Researcher: This site on a bacterial thioredoxin-dependent peroxiredoxin mixes positively charged side chains with exposed methionines and a tyrosine. How does a binder satisfy both charge and grease?

The target is MLQEGKALPPFKLVGDDGNTYQKKDFTGKKLVIFVYPKDMTPGCTQEACDFRDNKARITKKGAQVVGLSKLDERSKVKFKEKHDLNYLLLADPEQTYLDKLGLIKDKNMYGKKVKGIERTTILVDEAGKVVKIWPKVKVNGHVDEVLAEL

The starting 91-residue minibinder is GENEPVNYEEESPGIVRVVDAMVRQPYGPVDLRRNMRRIMRLARRLSHRELRILRRVLRLNLREDLDPDERQTTEEVLREVKRLVRIKGNQ

Modeller: At the start, binder helices surround the target's Tyr110, while acidic binder residues meet its lysines and Arg119. All structures and binding outcomes here are computed, not measured.

Researcher: Say we put G28E+N61Q+Q72H into the binder. Gain, loss, or no real change?

Modeller: A predicted gain, and this becomes the working design. Binder Gln61 keeps the hydrogen bond to the target's Tyr110 backbone and also packs against Met109, plausibly through its extra length. Glu28 only grazes target Lys78, and His72 loosens contact with target Pro42. No single replacement can take the credit.

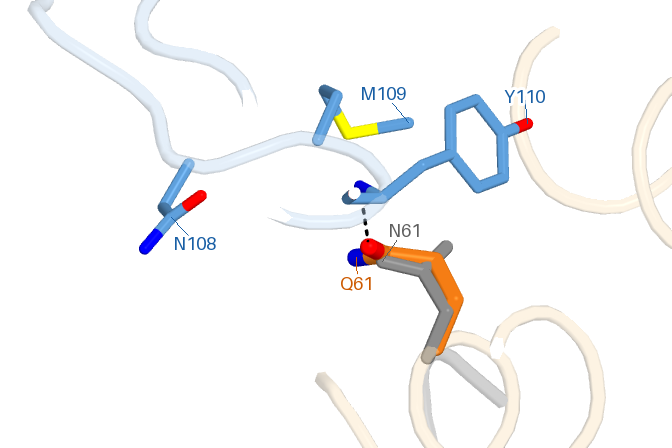
N61Q beside target Met109 and Tyr110, with the old side chain gray, the new one orange and target residues blue. Throughout, dashed lines are the polar contacts of just the one model drawn; only those that persist from model to model count as bonds in the text.

Researcher: Evaluate Y27W+P29A+L32A: better binder, worse, or equivalent?

Modeller: Predicted to be about equivalent, so the working design stays. Binder Trp27 rests on target Leu71 as tyrosine did. The alanines give up most packing on target Met40 and Thr41, suggesting those contacts matter little.

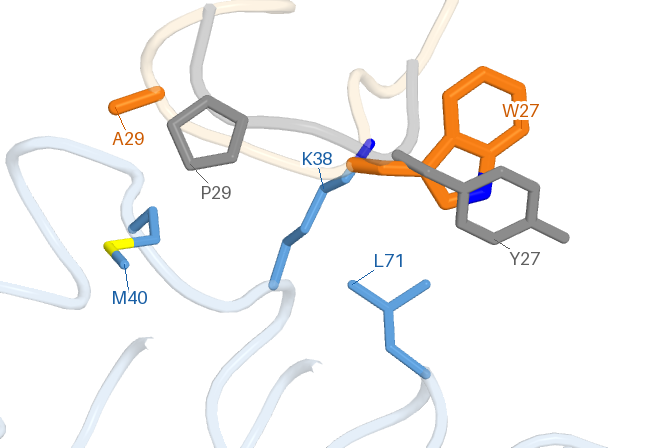
Y27W and P29A with target Lys38, Met40 and Leu71.

Researcher: What does V19L+L66Y+D67W do to complex formation?

Modeller: It is predicted to be strongly disfavoured, with no reliable placement of the binder. In the working design, Val19 packs on target Tyr110 and Lys112, Leu66 on Met109, and Asp67 pairs with Arg119. Tryptophan cannot form that salt bridge, and the added bulk may crowd the site.

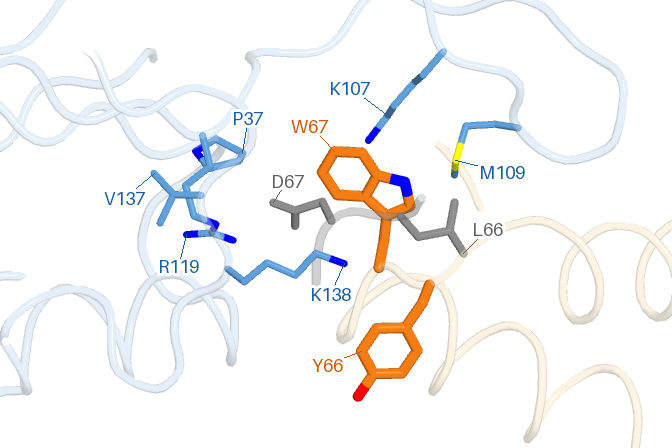
D67W and L66Y near target Met109, Arg119 and Lys138.

Researcher: Is P29M+L66E+E70F harmful or helpful to the complex?

Modeller: Very harmful, in the prediction. Binder Phe70 packs on target Met109 and Tyr110 but loses the salt bridge to Lys107. Glu66 gives up leucine's packing on target Met109 and its backbone bond to Lys138. Met29's new backbone bond to target Lys38 apparently cannot compensate.

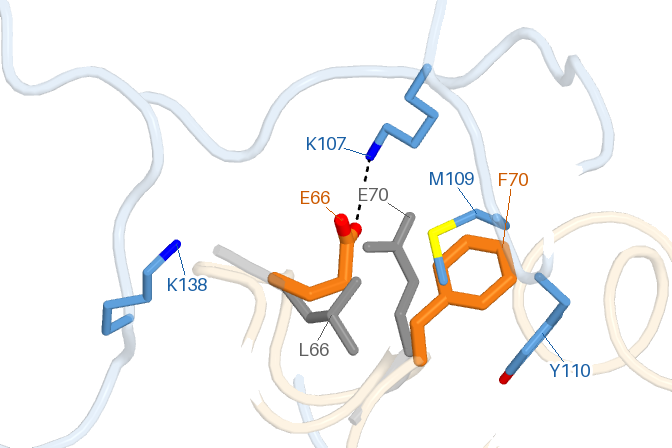
E70F and L66E with target Lys107, Met109, Tyr110 and Lys138.

Researcher: Does Q25H+E28M+E70M improve binding?

Modeller: No, a large regression is predicted. Binder Met70 also trades the bridge to target Lys107 for nonpolar contact, which may be a poor exchange. His25 loses the hydrogen bond to target Lys70, Met28 finds no lasting partner, and binder Val23 and Leu66 lose packing.

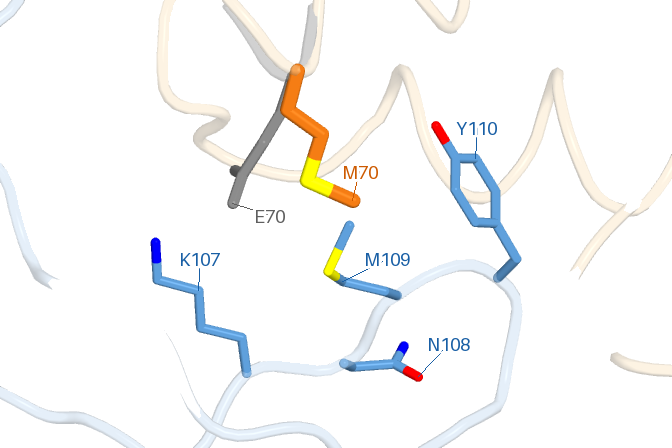
E70M beside target Lys107, Met109 and Tyr110.

Researcher: Say we introduce P26Y+Y27W+P29I. Gain, loss, or no change?

Modeller: A predicted loss. Binder Tyr26 packs on target Met109 instead of bonding to Lys38 through its backbone. Trp27 moves from target Leu71 to Lys70 and Gly116, Ile29 leaves Met40, and binder Leu66 comes off Met109. Trp27 was tolerated earlier, so I suspect its new neighbours or the combination.

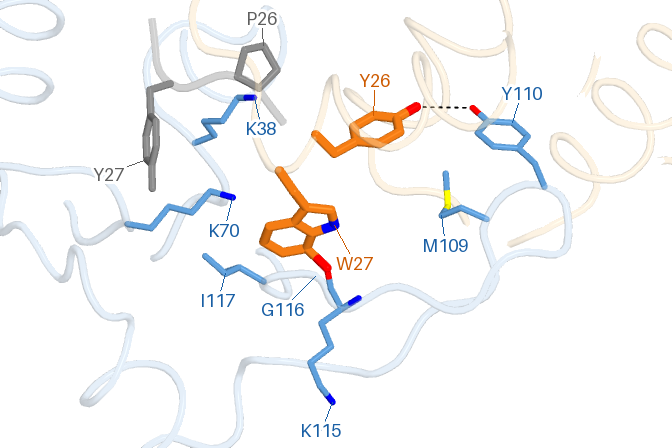
Y27W and P26Y near target Lys70, Met109 and Gly116, with the old binder laid onto the new pose.

Researcher: Evaluate E28A+D67Q+D69A: better, worse, or equivalent?

Modeller: A much worse binder by prediction, with no dependable docking. Binder Asp67 and Asp69 both paired with target Arg119, and Asp69 also hydrogen-bonded to Thr41 and the Gly43 backbone. Removing both charges probably dismantles this anchor, whereas Glu28 had hardly any contact to lose.

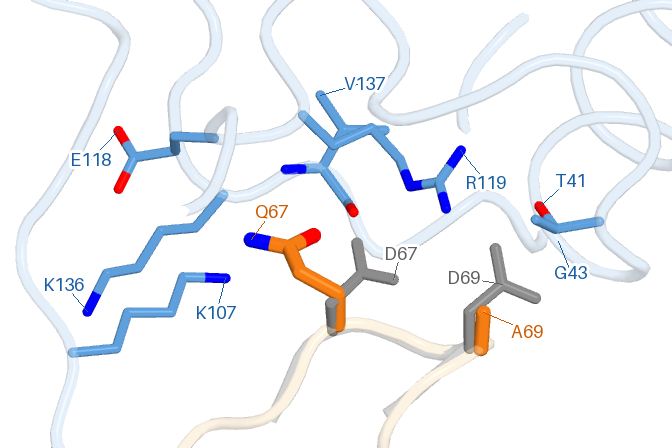
D67Q and D69A near target Thr41, Gly43 and Arg119, with the variant laid onto the earlier design's pose.

Researcher: How does D20E+V57A+Q61N affect complex formation?

Modeller: It is predicted to be heavily disfavoured. Binder Ala57 scarcely reaches target Tyr110, and Asn61 still packs there but lacks the backbone hydrogen bond. Glu20 touches target Lys112 without aspartate's salt bridge. Shortening the side chains around the tyrosine may loosen the hold on it.

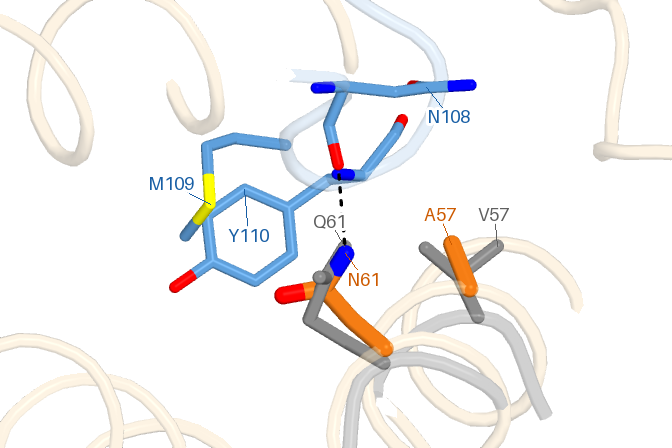
Q61N and V57A with target Met109 and Tyr110.

Researcher: Is P29L+L58I+E70R harmful or helpful?

Modeller: Harmful, as modelled. Binder Arg70 still packs on target Met109, but puts a positive charge where glutamate paired with Lys107. Ile58, branched nearer its backbone than leucine, loses target Tyr110, and Leu29 only brushes Met40. Both charge and shape could contribute.

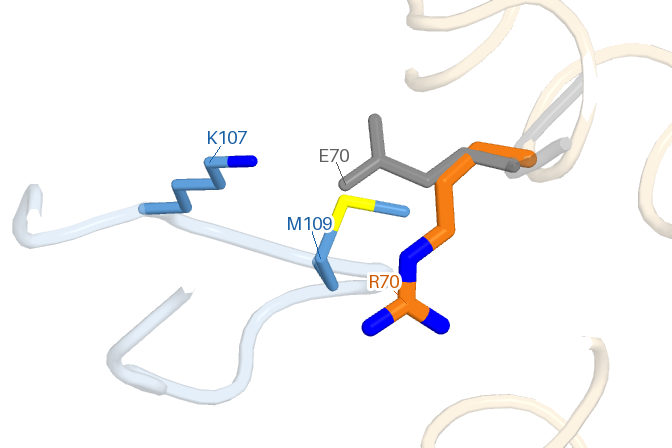
E70R beside target Lys107 and Met109.

Researcher: Is V19I+Q25M+L66E an improvement?

Modeller: No, a predicted regression. Binder Ile19 keeps valine's contacts, but Met25 cannot make glutamine's hydrogen bond to target Lys70. Glu66 leaves target Met109 and pairs with Lys138, while binder Asp65 loses its own bridge to that lysine. The new salt bridge therefore seems merely a swap, bought with lost packing.

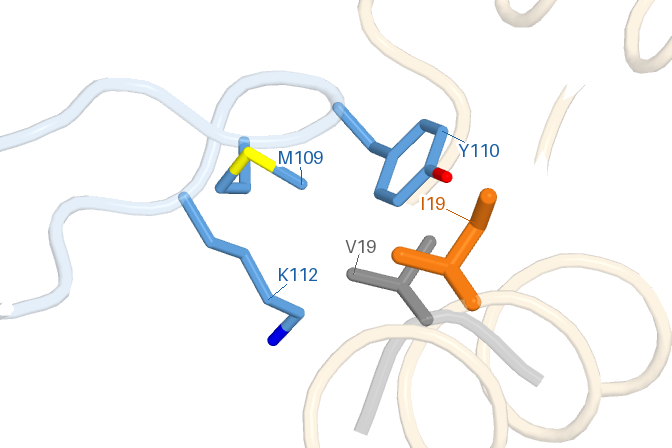
V19I with target Met109, Tyr110 and Lys112.

Researcher: Say we make Y8E+L58I+E70M. Gain, loss, or no change?

Modeller: A large predicted loss. Binder Glu8 drops the hydrogen bond to the target's Tyr110 backbone, Ile58 hardly meets that tyrosine, and Met70 again forfeits the pairing with Lys107. Met70's added packing on Tyr110 appears insufficient to cover these losses.

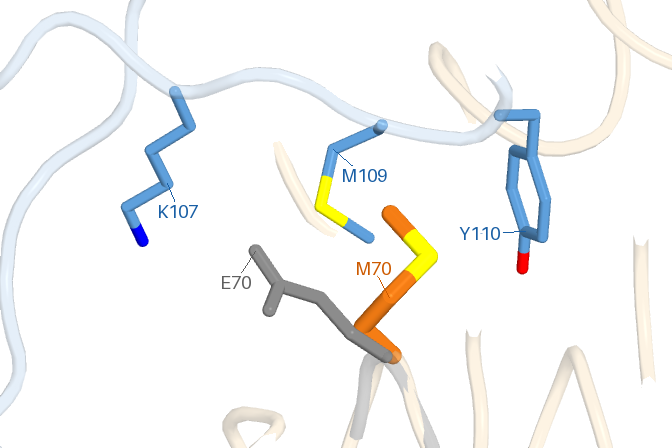
E70M with target Lys107, Met109 and Tyr110.

Researcher: Evaluate Y8F+V19G+D67E: better, worse, or equivalent?

Modeller: Predicted to be far worse, and the binder's position is too uncertain to read contacts. Phe8 lacks the hydroxyl that likely bonded to target Tyr110. Gly19 removes packing on target Tyr110 and Lys112 and may destabilise its helix. Glu67 keeps the charge that faced target Arg119 but lengthens the side chain.

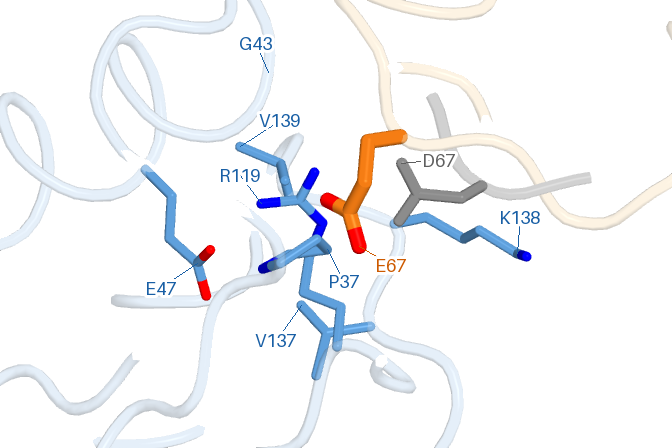
D67E near target Arg119 and Lys138, with the variant laid onto the earlier design's pose.

Researcher: And complex formation with Y27Q+D67E+E70Y?

Modeller: Strongly disfavoured in the prediction, and the binder shifts. Glu67 still pairs with target Arg119, but Tyr70 loses the bridge to Lys107. Gln27 leaves target Leu71 for hydrogen bonds to Ser75 and the Asp39 backbone, while binder Val23 comes off Lys112 and Val114. The new polar contacts apparently do not repay those losses.

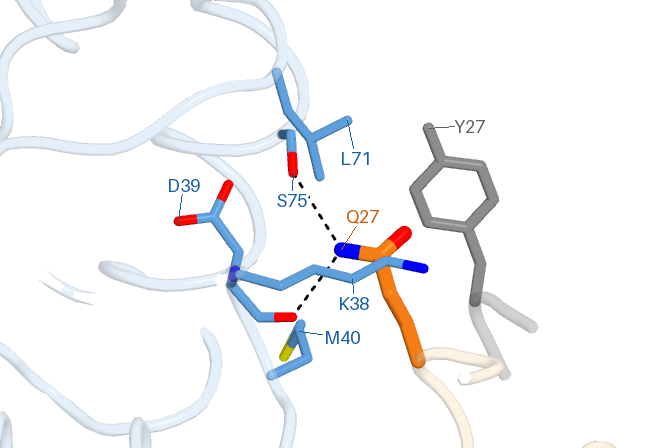
Y27Q near target Asp39, Leu71 and Ser75, with the old binder laid onto the new pose.

Researcher: Is D20E+Y27F+P29G harmful or helpful?

Modeller: Neither; it is predicted to be roughly neutral, and the working design stands. Binder Glu20 loses the bridge to target Lys112, Phe27 only skims Leu71, and Gly29 leaves Met40. These contacts look dispensable, which points to V57A or Q61N as the likelier trouble when D20E appeared before.

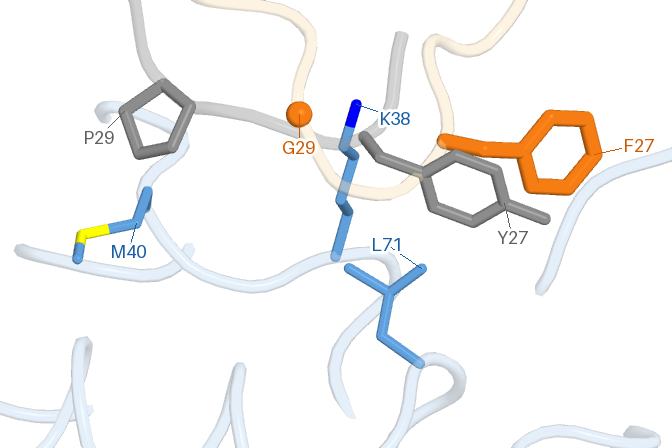
Y27F and P29G with target Lys38, Met40 and Leu71.

Researcher: Does P26L+L32Q+E76Q improve binding?

Modeller: Yes, a predicted improvement, and it becomes the working design. Binder Leu26 gives up proline's backbone bond to target Lys38 and packs on Tyr110. Binder Tyr27 gains packing on target Met109 and Val114 and a backbone bond to Lys70, although Val23 loses Tyr110 and Lys112. Gln32 still touches target Thr41, and Gln76 stays out of contact. The repacking around Leu26 is a plausible cause, but is not isolated.

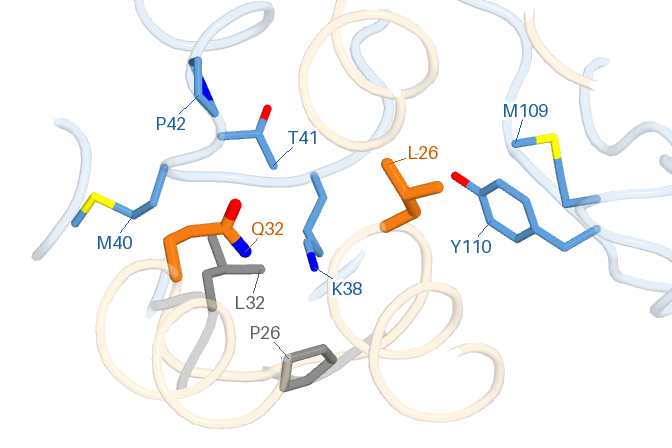
L32Q and P26L with target Lys38, Thr41 and Tyr110.

Researcher: Which design comes out best overall?

Modeller: That one, carrying G28E+N61Q+Q72H and P26L+L32Q+E76Q. Its interface is confidently modelled, and it is predicted to bind better than the start.

Its sequence is GENEPVNYEEESPGIVRVVDAMVRQLYEPVDQRRNMRRIMRLARRLSHRELRILRRVLRLQLREDLDPDERHTTEQVLREVKRLVRIKGNQ

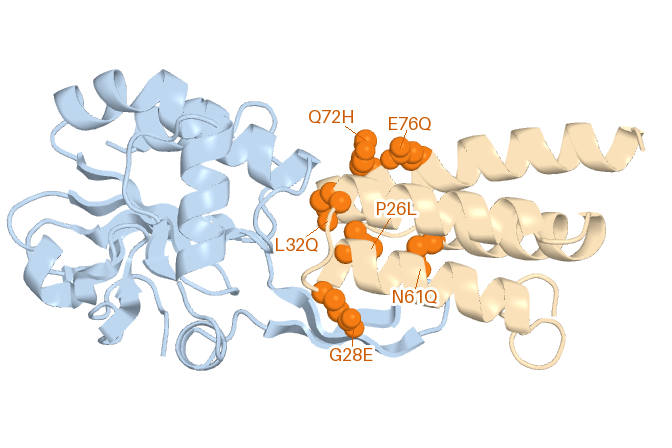
The final complex, with the target pale blue, the binder pale orange and side chains that differ from the start as orange spheres.

Researcher: So what does this target want from a binder?

Modeller: The predictions favour a snug nonpolar surround for target Tyr110 and Met109, supplied by binder Val19, Met22, Leu26, Tyr27, Val57, Leu58 and Leu66. Binder Tyr8, Gln61 and Thr74 add hydrogen bonds to that tyrosine.

They also favour precisely placed acids: binder Asp67 and Asp69 at target Arg119, Glu70 at Lys107, and Asp65 at Lys138. Every design replacing Asp67 or Glu70 fares worse, even with glutamate at 67, though other replacements always accompany them. Binder positions 20, 29 and 32 look more forgiving, and 27 tolerates other aromatic rings.

On this evidence, avoid exchanging those acids for hydrophobic or positive side chains, putting a charge at binder position 66, or shrinking or reshaping the side chains that hold target Tyr110.